Tuning a helical minibinder against a Bacillales response regulator

An arginine projects from a helix at one edge of the binding site on this target, a response regulator from Bacillales, possibly a single domain of it. Beyond the arginine lie strands and a glutamate-rich loop. Every structure and binding outcome here is computed rather than measured.

The target sequence is: MKIHLTINSALEETEIHIHAKEYNEHIEKLMKQLQAVQTTMLDGYLQQEIHLIKITDIYSVYAEGAKVFLQTEEQEFESKRKLYELEAQLAKDFARVSKSTLVNINKISSIQMGKIGATELLLENDVSIHVSRKYLKELKRQLGIGREL

The starting binder, 75 residues long, is: MTELERRYNEVKEQLRLNFIESNEMWEEAEELAAAGADSPENAERRKALDLEESRLARELMRLHWMLRKQAKAAQ

This is the structural model for those sequences.
């Protein structure tokens, strides 16, 4: 297998081009590995270190001032991306629940529906997160509950 | 109850109270906006509550991790 790397600063994103005589089991396995990597990791910063963090390990994202933080099972990492960028990038698996907070919908254990803006999400790590009234309707739509035709 | 558990409960209660006020301000803002009467003071208060929510939520997460680490060490 020949591997060539070209750096082009004009590219908006990294491109992978595969040239092969035929589509066989080796190419299929390679495609599966590439697809699994492409959308599963975020970079997070802690104490001048860069960590690669699986999206499935992230419970929530918080913005505080100009900084954004990724919350995992055991610790928090700073992200260099803005909250709105992460919201767009992670839209399949995360929902906005307040102006400053995204929640991983796959980590929600239960929802306590309070009438006076007391809606809380219980996450699989036993953390409760409040849902702002402004975001509740869209959250329900994303979770497939309380759908109205 | 340990000091860590007490601090966790304090921050959780502060977050709950902050969220109740935030939702009340949001409801009032909807009524005032429909009447064309929302004020800059209310908008600034809502912004302050959002910032405090973030601070409290992050602190609560730190306390949560400390409690989980303590509980695992006791096993």
């Amino acid at each position: 297998m020949k591997i060539h790397l070209t750096i082009n600063s004009a590219l908006e994103e990294t491109e992978i081009h595969i040239h092969a005589k035929e589509y066989n089991e080796h190419i299929e396995k390679l495609m599966k590995q590439l697809q699994a990597v492409q959308t599963t990791m975020l970079d997070g910063y802690l104490q001048q270190e860069i960590h690669l963090i699986k999206i499935t390990d992230i419970y929530s994202v918080y913005a505080e001032g100009a900084k954004v933080f990724l919350q995992t099972e055991e610790q928090e990492f700073e992200s260099k991306r803005k909250l709105y960028e992460l919201e767009a990038q992670l839209a399949k698996d995360f929902a906005r629940v307040s102006k400053s907070t995204l929640v991983n919908i796959n980590k929600i254990s239960s929802i306590q529906m309070g009438k006076i803006g007391a809606t809380e999400l219980l996450l699989e790590n036993d953390v409760s997160i409040h849902v702002s009234r402004k975001y509740l309707k869209e959250l329900k739509r994303q979770l497939g509950i309380g759908r109205e035709l | 109850m340990t000091e860590l558990e007490r601090r966790y409960n304090e921050v959780k209660e502060q977050l709950r109270l902050n969220f109740i006020e935030s939702n009340e301000m949001w409801e009032e803002a909807e009524e005032l906006a429909a009447a064309g009467a929302d004020s800059p003071e209310n908008a600034e208060r809502r912004k302050a509550l959002d910032l405090e929510e973030s601070r409290l939520a992050r602190e609560l997460m730190r306390l949560h991790w400390m409690l989980r680490k303590q509980a695992k060490a006791a096993q």

The binder meets the site with two helices. The first carries F19, W26, E27 and E30 toward the target's H130 to K134. The second, from D50 to K72, crosses the strands and reaches the acidic loop at the target's E73 and E74. Each round mutates the current lead, initially this starting design, and is judged against it.

What is the predicted binding consequence of E to Y at position 30 together with H to F at position 64? Reduced binding. In the lead, E30 forms a salt bridge with the target's R133, while H64 rests on V127 and hydrogen bonds to the backbone of N125. Tyrosine lacks the charge and phenylalanine the polar ring atoms, so either mutation could be responsible. The variant has no reliable placement on the target, leaving its new contacts unknown.

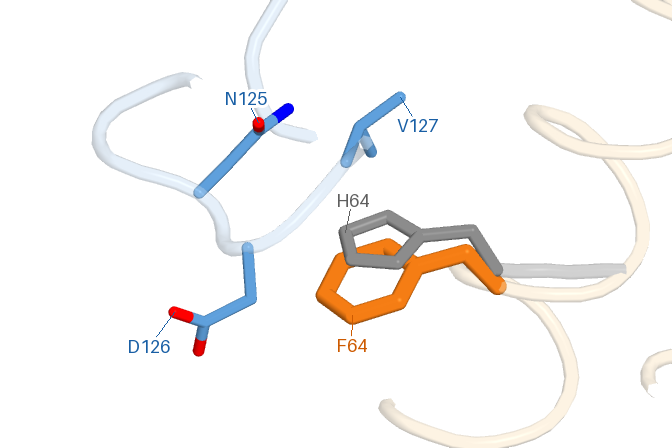
H to F at position 64, overlaid on the lead's pose near N125, D126 and V127, with the old side chain gray, the new one orange and target residues blue. Throughout, dashed lines are the polar contacts of just the one model drawn; some don't hold up in repeat predictions, and the text doesn't count them.

Would A to I at position 57 likely compromise the binder's hold? Yes, the hold is predicted to loosen. A57, on the second helix, sits against the target's Y62. No dependable pose emerges with isoleucine, but a plausible inference is that a gap suited to a methyl group cannot take a bulky, branched side chain.

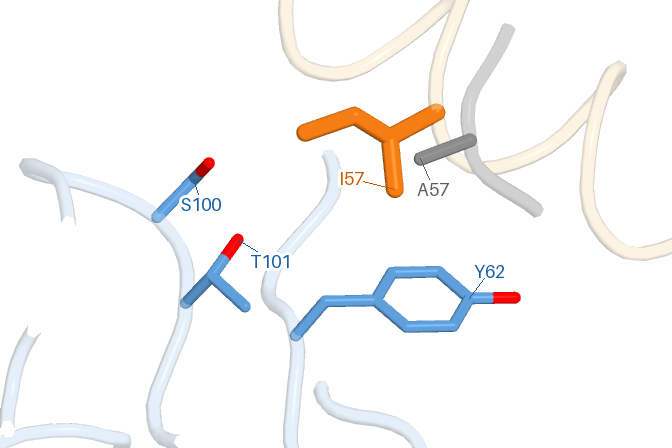
A to I at position 57, beside the target's Y62, S100 and T101.

Is modelled binding preserved, improved or reduced following D to M at position 50 and R to M at position 68? Reduced. D50 lies against the target's K99, and R68, far along the same helix, pairs with E73. Methionine removes a complementary charge at each end. The pose becomes uncertain, and the cost cannot be divided between the mutations.

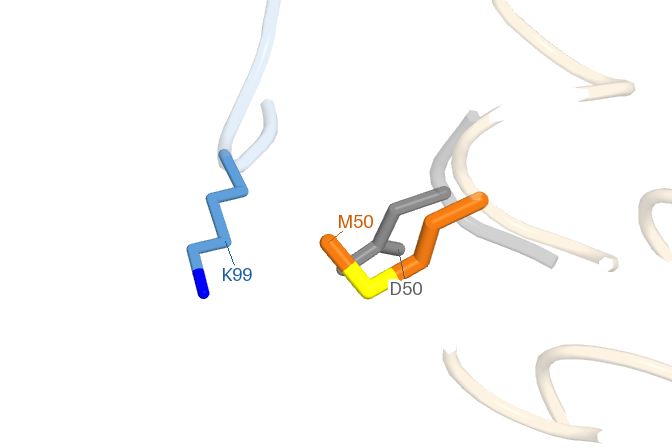
D to M at position 50, next to the target's K99.

What is the call on S to N at position 54: keep, cut or indifferent? Cut, as predicted binding worsens. S54 nestles against the target's E64 and hydrogen bonds to S100 and the backbone of A63. Asparagine is also polar, yet the variant finds no clear docking position. Its larger amide may simply need more room than this spot offers.

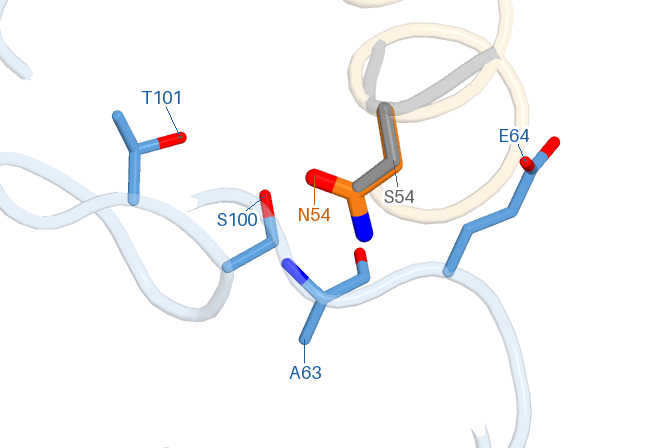
S to N at position 54, overlaid on the lead's pose among the target's A63, E64, S100 and T101.

Is E to V at position 27 computed to be better, worse or a tie? A tie. E27 both leans on the target's R133 and forms a salt bridge with it. Valine keeps the contact without the charge, which suggests that this bridge is dispensable, perhaps because exposed ion pairs compete with water. The lead retains E27.

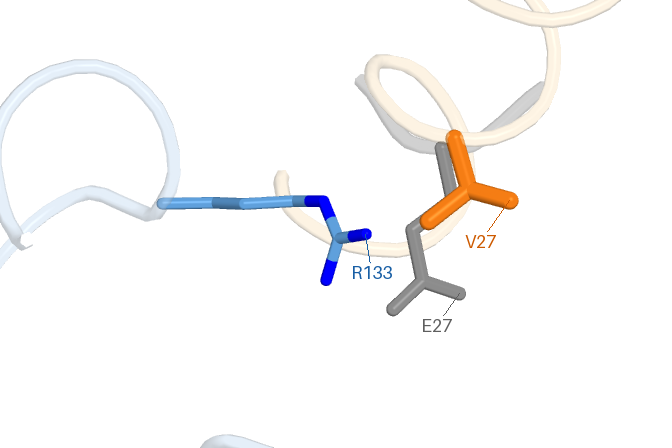
E to V at position 27, against the target's R133.

What do F to M at position 19 and E to L at position 30 mean for binding? It is predicted to weaken. The ring of F19 covers the target's H130, V131 and S132, and methionine replaces that flat surface with a flexible chain. Leucine, meanwhile, cannot pair with R133 as E30 does. With no trustworthy pose, either loss remains a candidate.

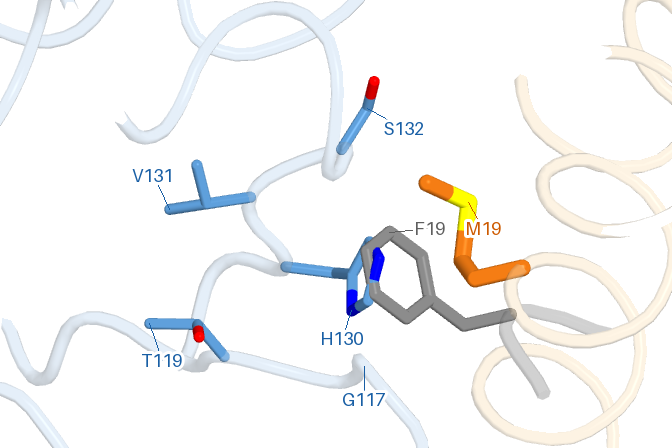
F to M at position 19, near the target's G117, T119 and H130 to S132.

Would N to M at position 23 with W to K at position 65 put the hold at risk? Yes, a large loss is predicted. N23 hydrogen bonds to the backbone of the target's G117. W65 spreads along the stretch from Q71 to E76 and bonds to the backbone of T72 and E73. Lysine might seem suited to so acidic a loop, but it gives up the broad ring, while methionine gives up the amide. The variant cannot be placed with confidence, and neither mutation is tested alone.

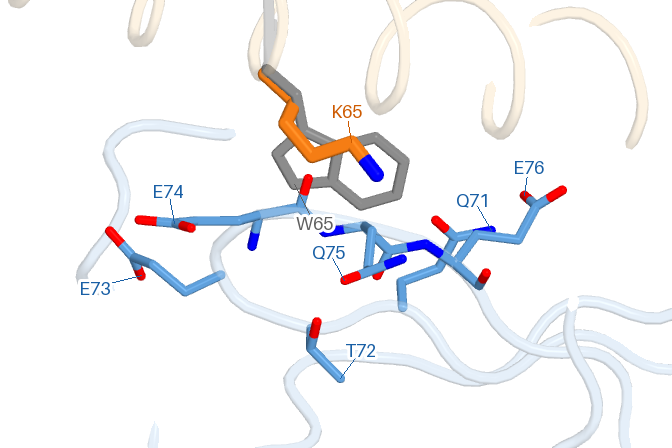
W to K at position 65, overlaid on the lead's pose along the target's Q71 to E76.

Does binding hold, rise or fall with F to W at position 19 and A to L at position 57? It falls in the prediction. Both mutations add bulk, one over the target's H130 to S132 and the other against Y62, and the docking is unresolved. Crowding at 57 would agree with the isoleucine result, so this round cannot convict tryptophan.

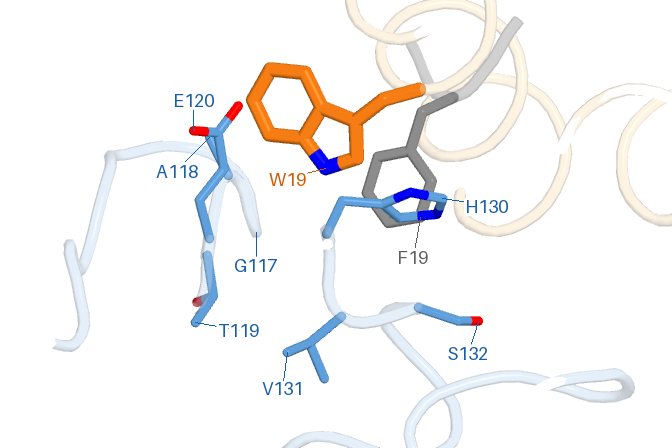
F to W at position 19, near the target's G117 to E120 and H130 to S132.

Do R to P at position 55 and H to Y at position 64 earn a keep, a cut or indifference? Indifference, since modelled binding is about level. Position 55 only grazes the target's E64 with either residue, though proline generally strains a helix. Y64 retains histidine's contact with V127 and its bond to the N125 backbone. Elsewhere, the binder's F19, W65 and R68 gain interactions while E27 and S54 lose some, so gains and losses may cancel. Neither mutation is carried forward.

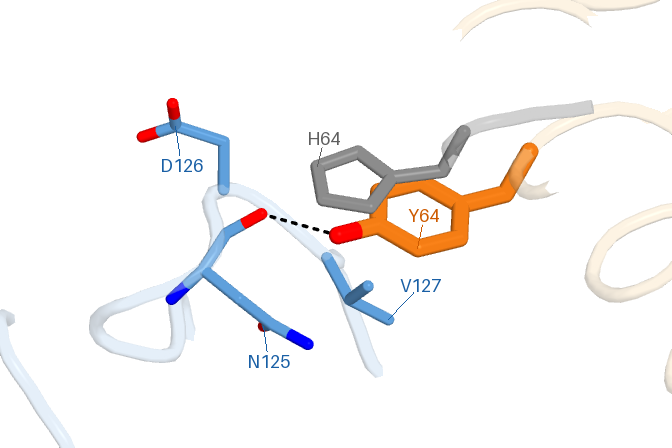
H to Y at position 64, beside the target's N125, D126 and V127.

How does E to D at position 53 rate: better, worse or tied? Tied, by computation. E53 hydrogen bonds to the target's S98, whereas the shorter aspartate merely brushes S100. The lost bond apparently contributes little in this design. E53 stays.

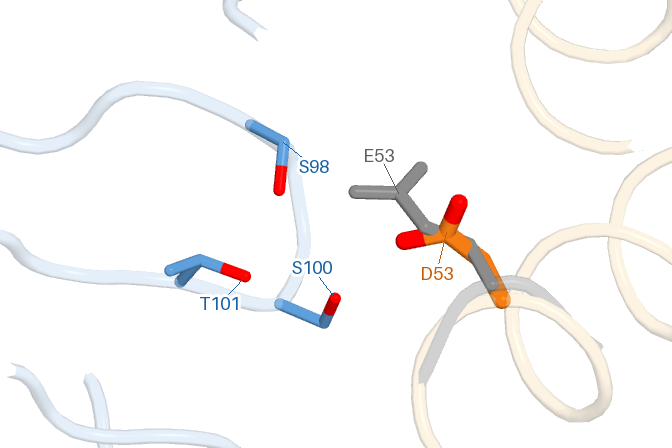
E to D at position 53, near the target's S98, S100 and T101.

What follows for binding from F to G at position 19 plus R to L at position 68? A predicted reduction. Glycine removes the ring lying on the target's H130 to S132 and tends to destabilise helices, while leucine forfeits the salt bridge to E73. Both are plausible causes, and the model gives no settled arrangement to distinguish them.

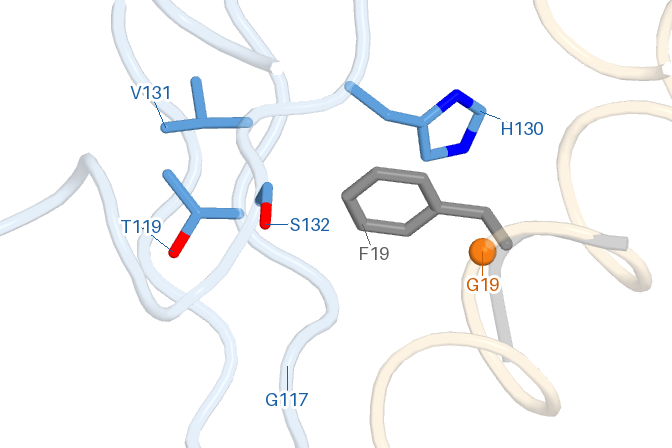
F to G at position 19, overlaid on the lead's pose near the target's G117, T119 and H130 to S132.

Would D to I at position 50 weaken the grip? Unlikely, as it is expected to stay about the same. Isoleucine lies against the target's K99 just as aspartate does, presumably using the lysine's hydrocarbon stem. A negative charge seems optional here, although the lead keeps D50.

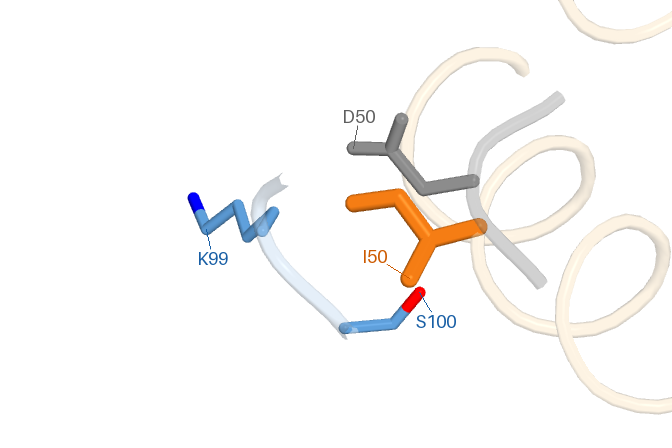
D to I at position 50, near the target's K99 and S100.

Is binding maintained, strengthened or diminished by D to R at position 50? Diminished, according to the prediction. The contact with the target's K99 gives way to an uncertain pose. Since acidic and neutral residues both serve here, repulsion between arginine and lysine is a reasonable inference, though arginine's length could also matter.

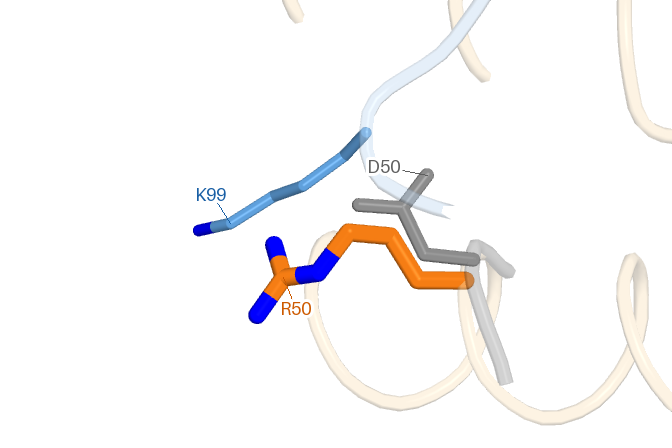
D to R at position 50, next to the target's K99.

Should F to I at position 19 with S to F at position 54 be kept, cut or shrugged off? Cut, because computed binding declines. Isoleucine offers the target's H130 to S132 no aromatic face, and phenylalanine puts a large ring where serine fits beside A63, E64 and S100. No convincing complex emerges. Crowding at 54 would echo the asparagine result, but the two effects are entangled.

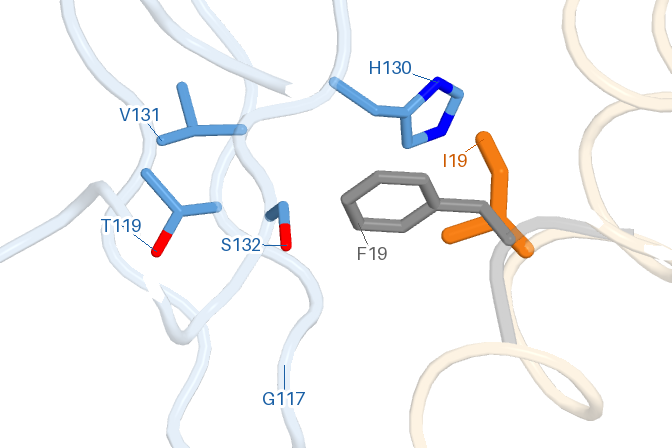
F to I at position 19, overlaid on the lead's pose near the target's G117, T119 and H130 to S132.

Does W to Y at position 65 come out better, worse or even? Far better in the prediction, and it becomes the current lead. Tyrosine still lies along the target's E74, Q75 and E76 and bonds to the T72 backbone. It drops tryptophan's backbone bond to E73 but adds hydrogen bonds to Q71 and the Q75 backbone. A smaller ring tipped with a hydroxyl appears to suit this polar loop.

The rest of the interface adjusts too. The binder's F19 reaches S98, M61 meets Y62, and R68 bonds to the E73 backbone. The hydrogen bonds that S54 and H64 made at the start disappear, so they seem inessential.

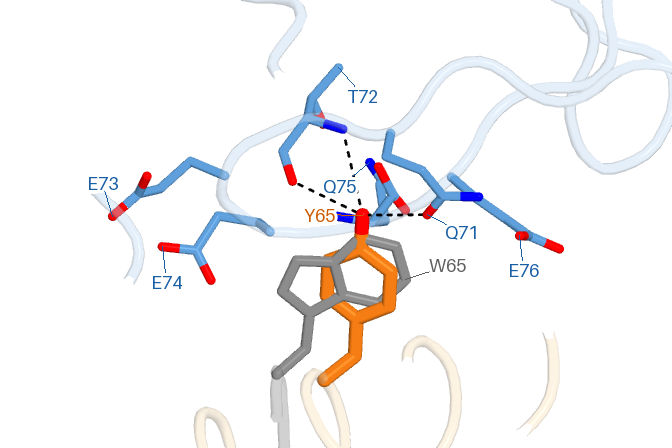
W to Y at position 65, along the target's Q71 to E76.

What is the effect of F to V at position 19 on the new lead? Lower predicted binding. Phenylalanine spans the target's S98, H130, V131 and S132, while valine reaches only H130. The binder's L15 gains contact with H130, but E53 loses its bonds to S98 and S100. This mutation stands alone, so it gives the clearest evidence that the patch favors a broad side chain.

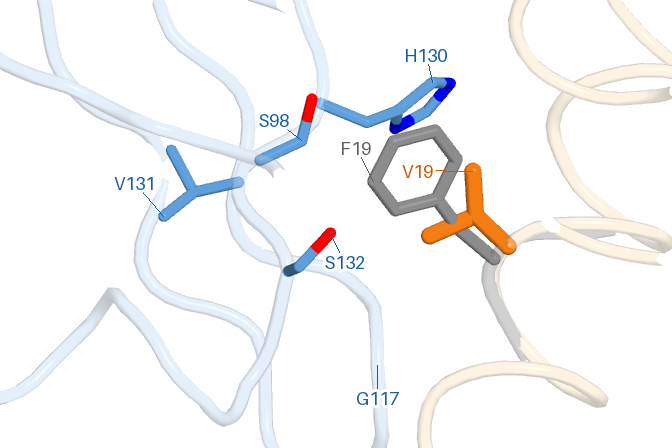
F to V at position 19, among the target's S98, G117 and H130 to S132.

Would S to H at position 22 with W to F at position 26 compromise the hold? Unlikely, as the hold is predicted to tighten, and both mutations enter the lead. Position 22 makes no consistent contact with the target before or after. F26 rests on R133 and K134 as tryptophan did, an aromatic ring being a good partner for these long, positive side chains. The binder's D50 loses a salt bridge to K99 present in the previous lead. The contacts do not explain the gain, and neither mutation can claim it alone.

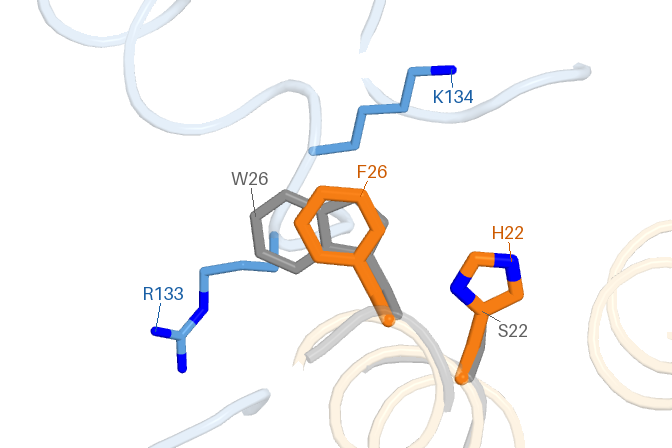
W to F at position 26 and S to H at position 22, shown with the target's R133 and K134.

Is binding preserved, improved or reduced after S to T at position 54? Reduced, in the model. Serine in this lead touches the target's E64, and threonine touches A63 as well, but the binder's R58 loses contact with Y62. The added methyl may nudge the helix out of place, consistent with the other larger residues tried here. S54 stays.

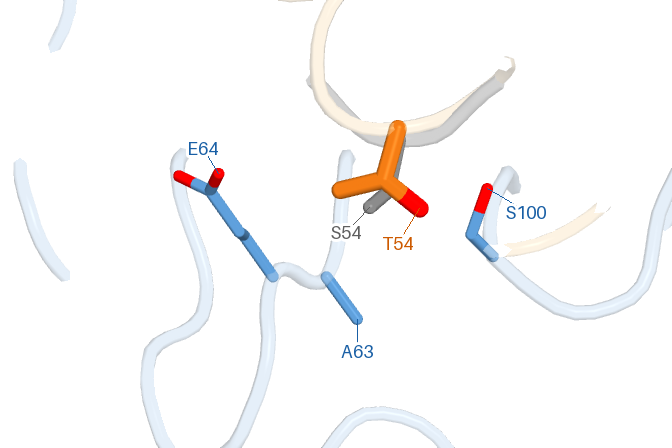
S to T at position 54, beside the target's A63, E64 and S100.

The best design overall carries W to Y at position 65, S to H at position 22 and W to F at position 26. It is predicted to bind far better than the start, with a confidently modelled interface.

Its sequence is: MTELERRYNEVKEQLRLNFIEHNEMFEEAEELAAAGADSPENAERRKALDLEESRLARELMRLHYMLRKQAKAAQ

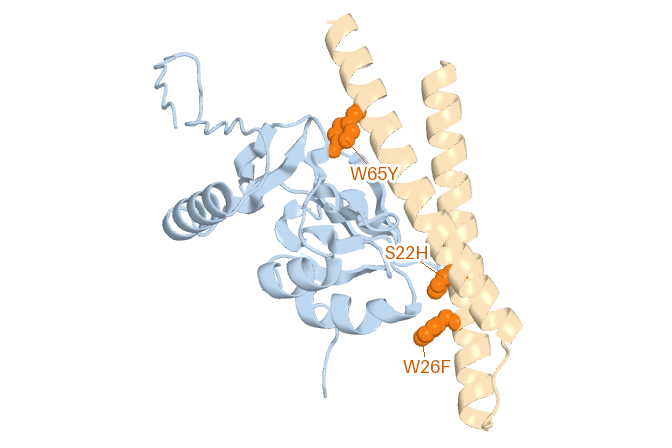
The final complex, with the target pale blue, the binder pale orange and side chains that differ from the start as orange spheres.

For this target, the predictions favor aromatic residues at well-separated points on the binder: tyrosine at 65 to bond with the Q71 to E76 stretch, phenylalanine at 19 to cover S98 and H130 to S132, and a ring at 26 against R133 and K134. Between them, they favor small residues, serine at 54 and alanine at 57, where the helix passes close to the target's E64 and Y62.

In the final model, the binder's R58, R68 and K72 pair with the target's glutamates, M61 and H64 cover V127, and N23 bonds to the R133 backbone, though none of these is tested alone. Positions 27, 50 and 53 look more forgiving, accepting valine, isoleucine and aspartate respectively. The predictions argue against adding bulk at 54 or 57, shrinking the side chain at 19, or placing arginine at 50 opposite the target's K99.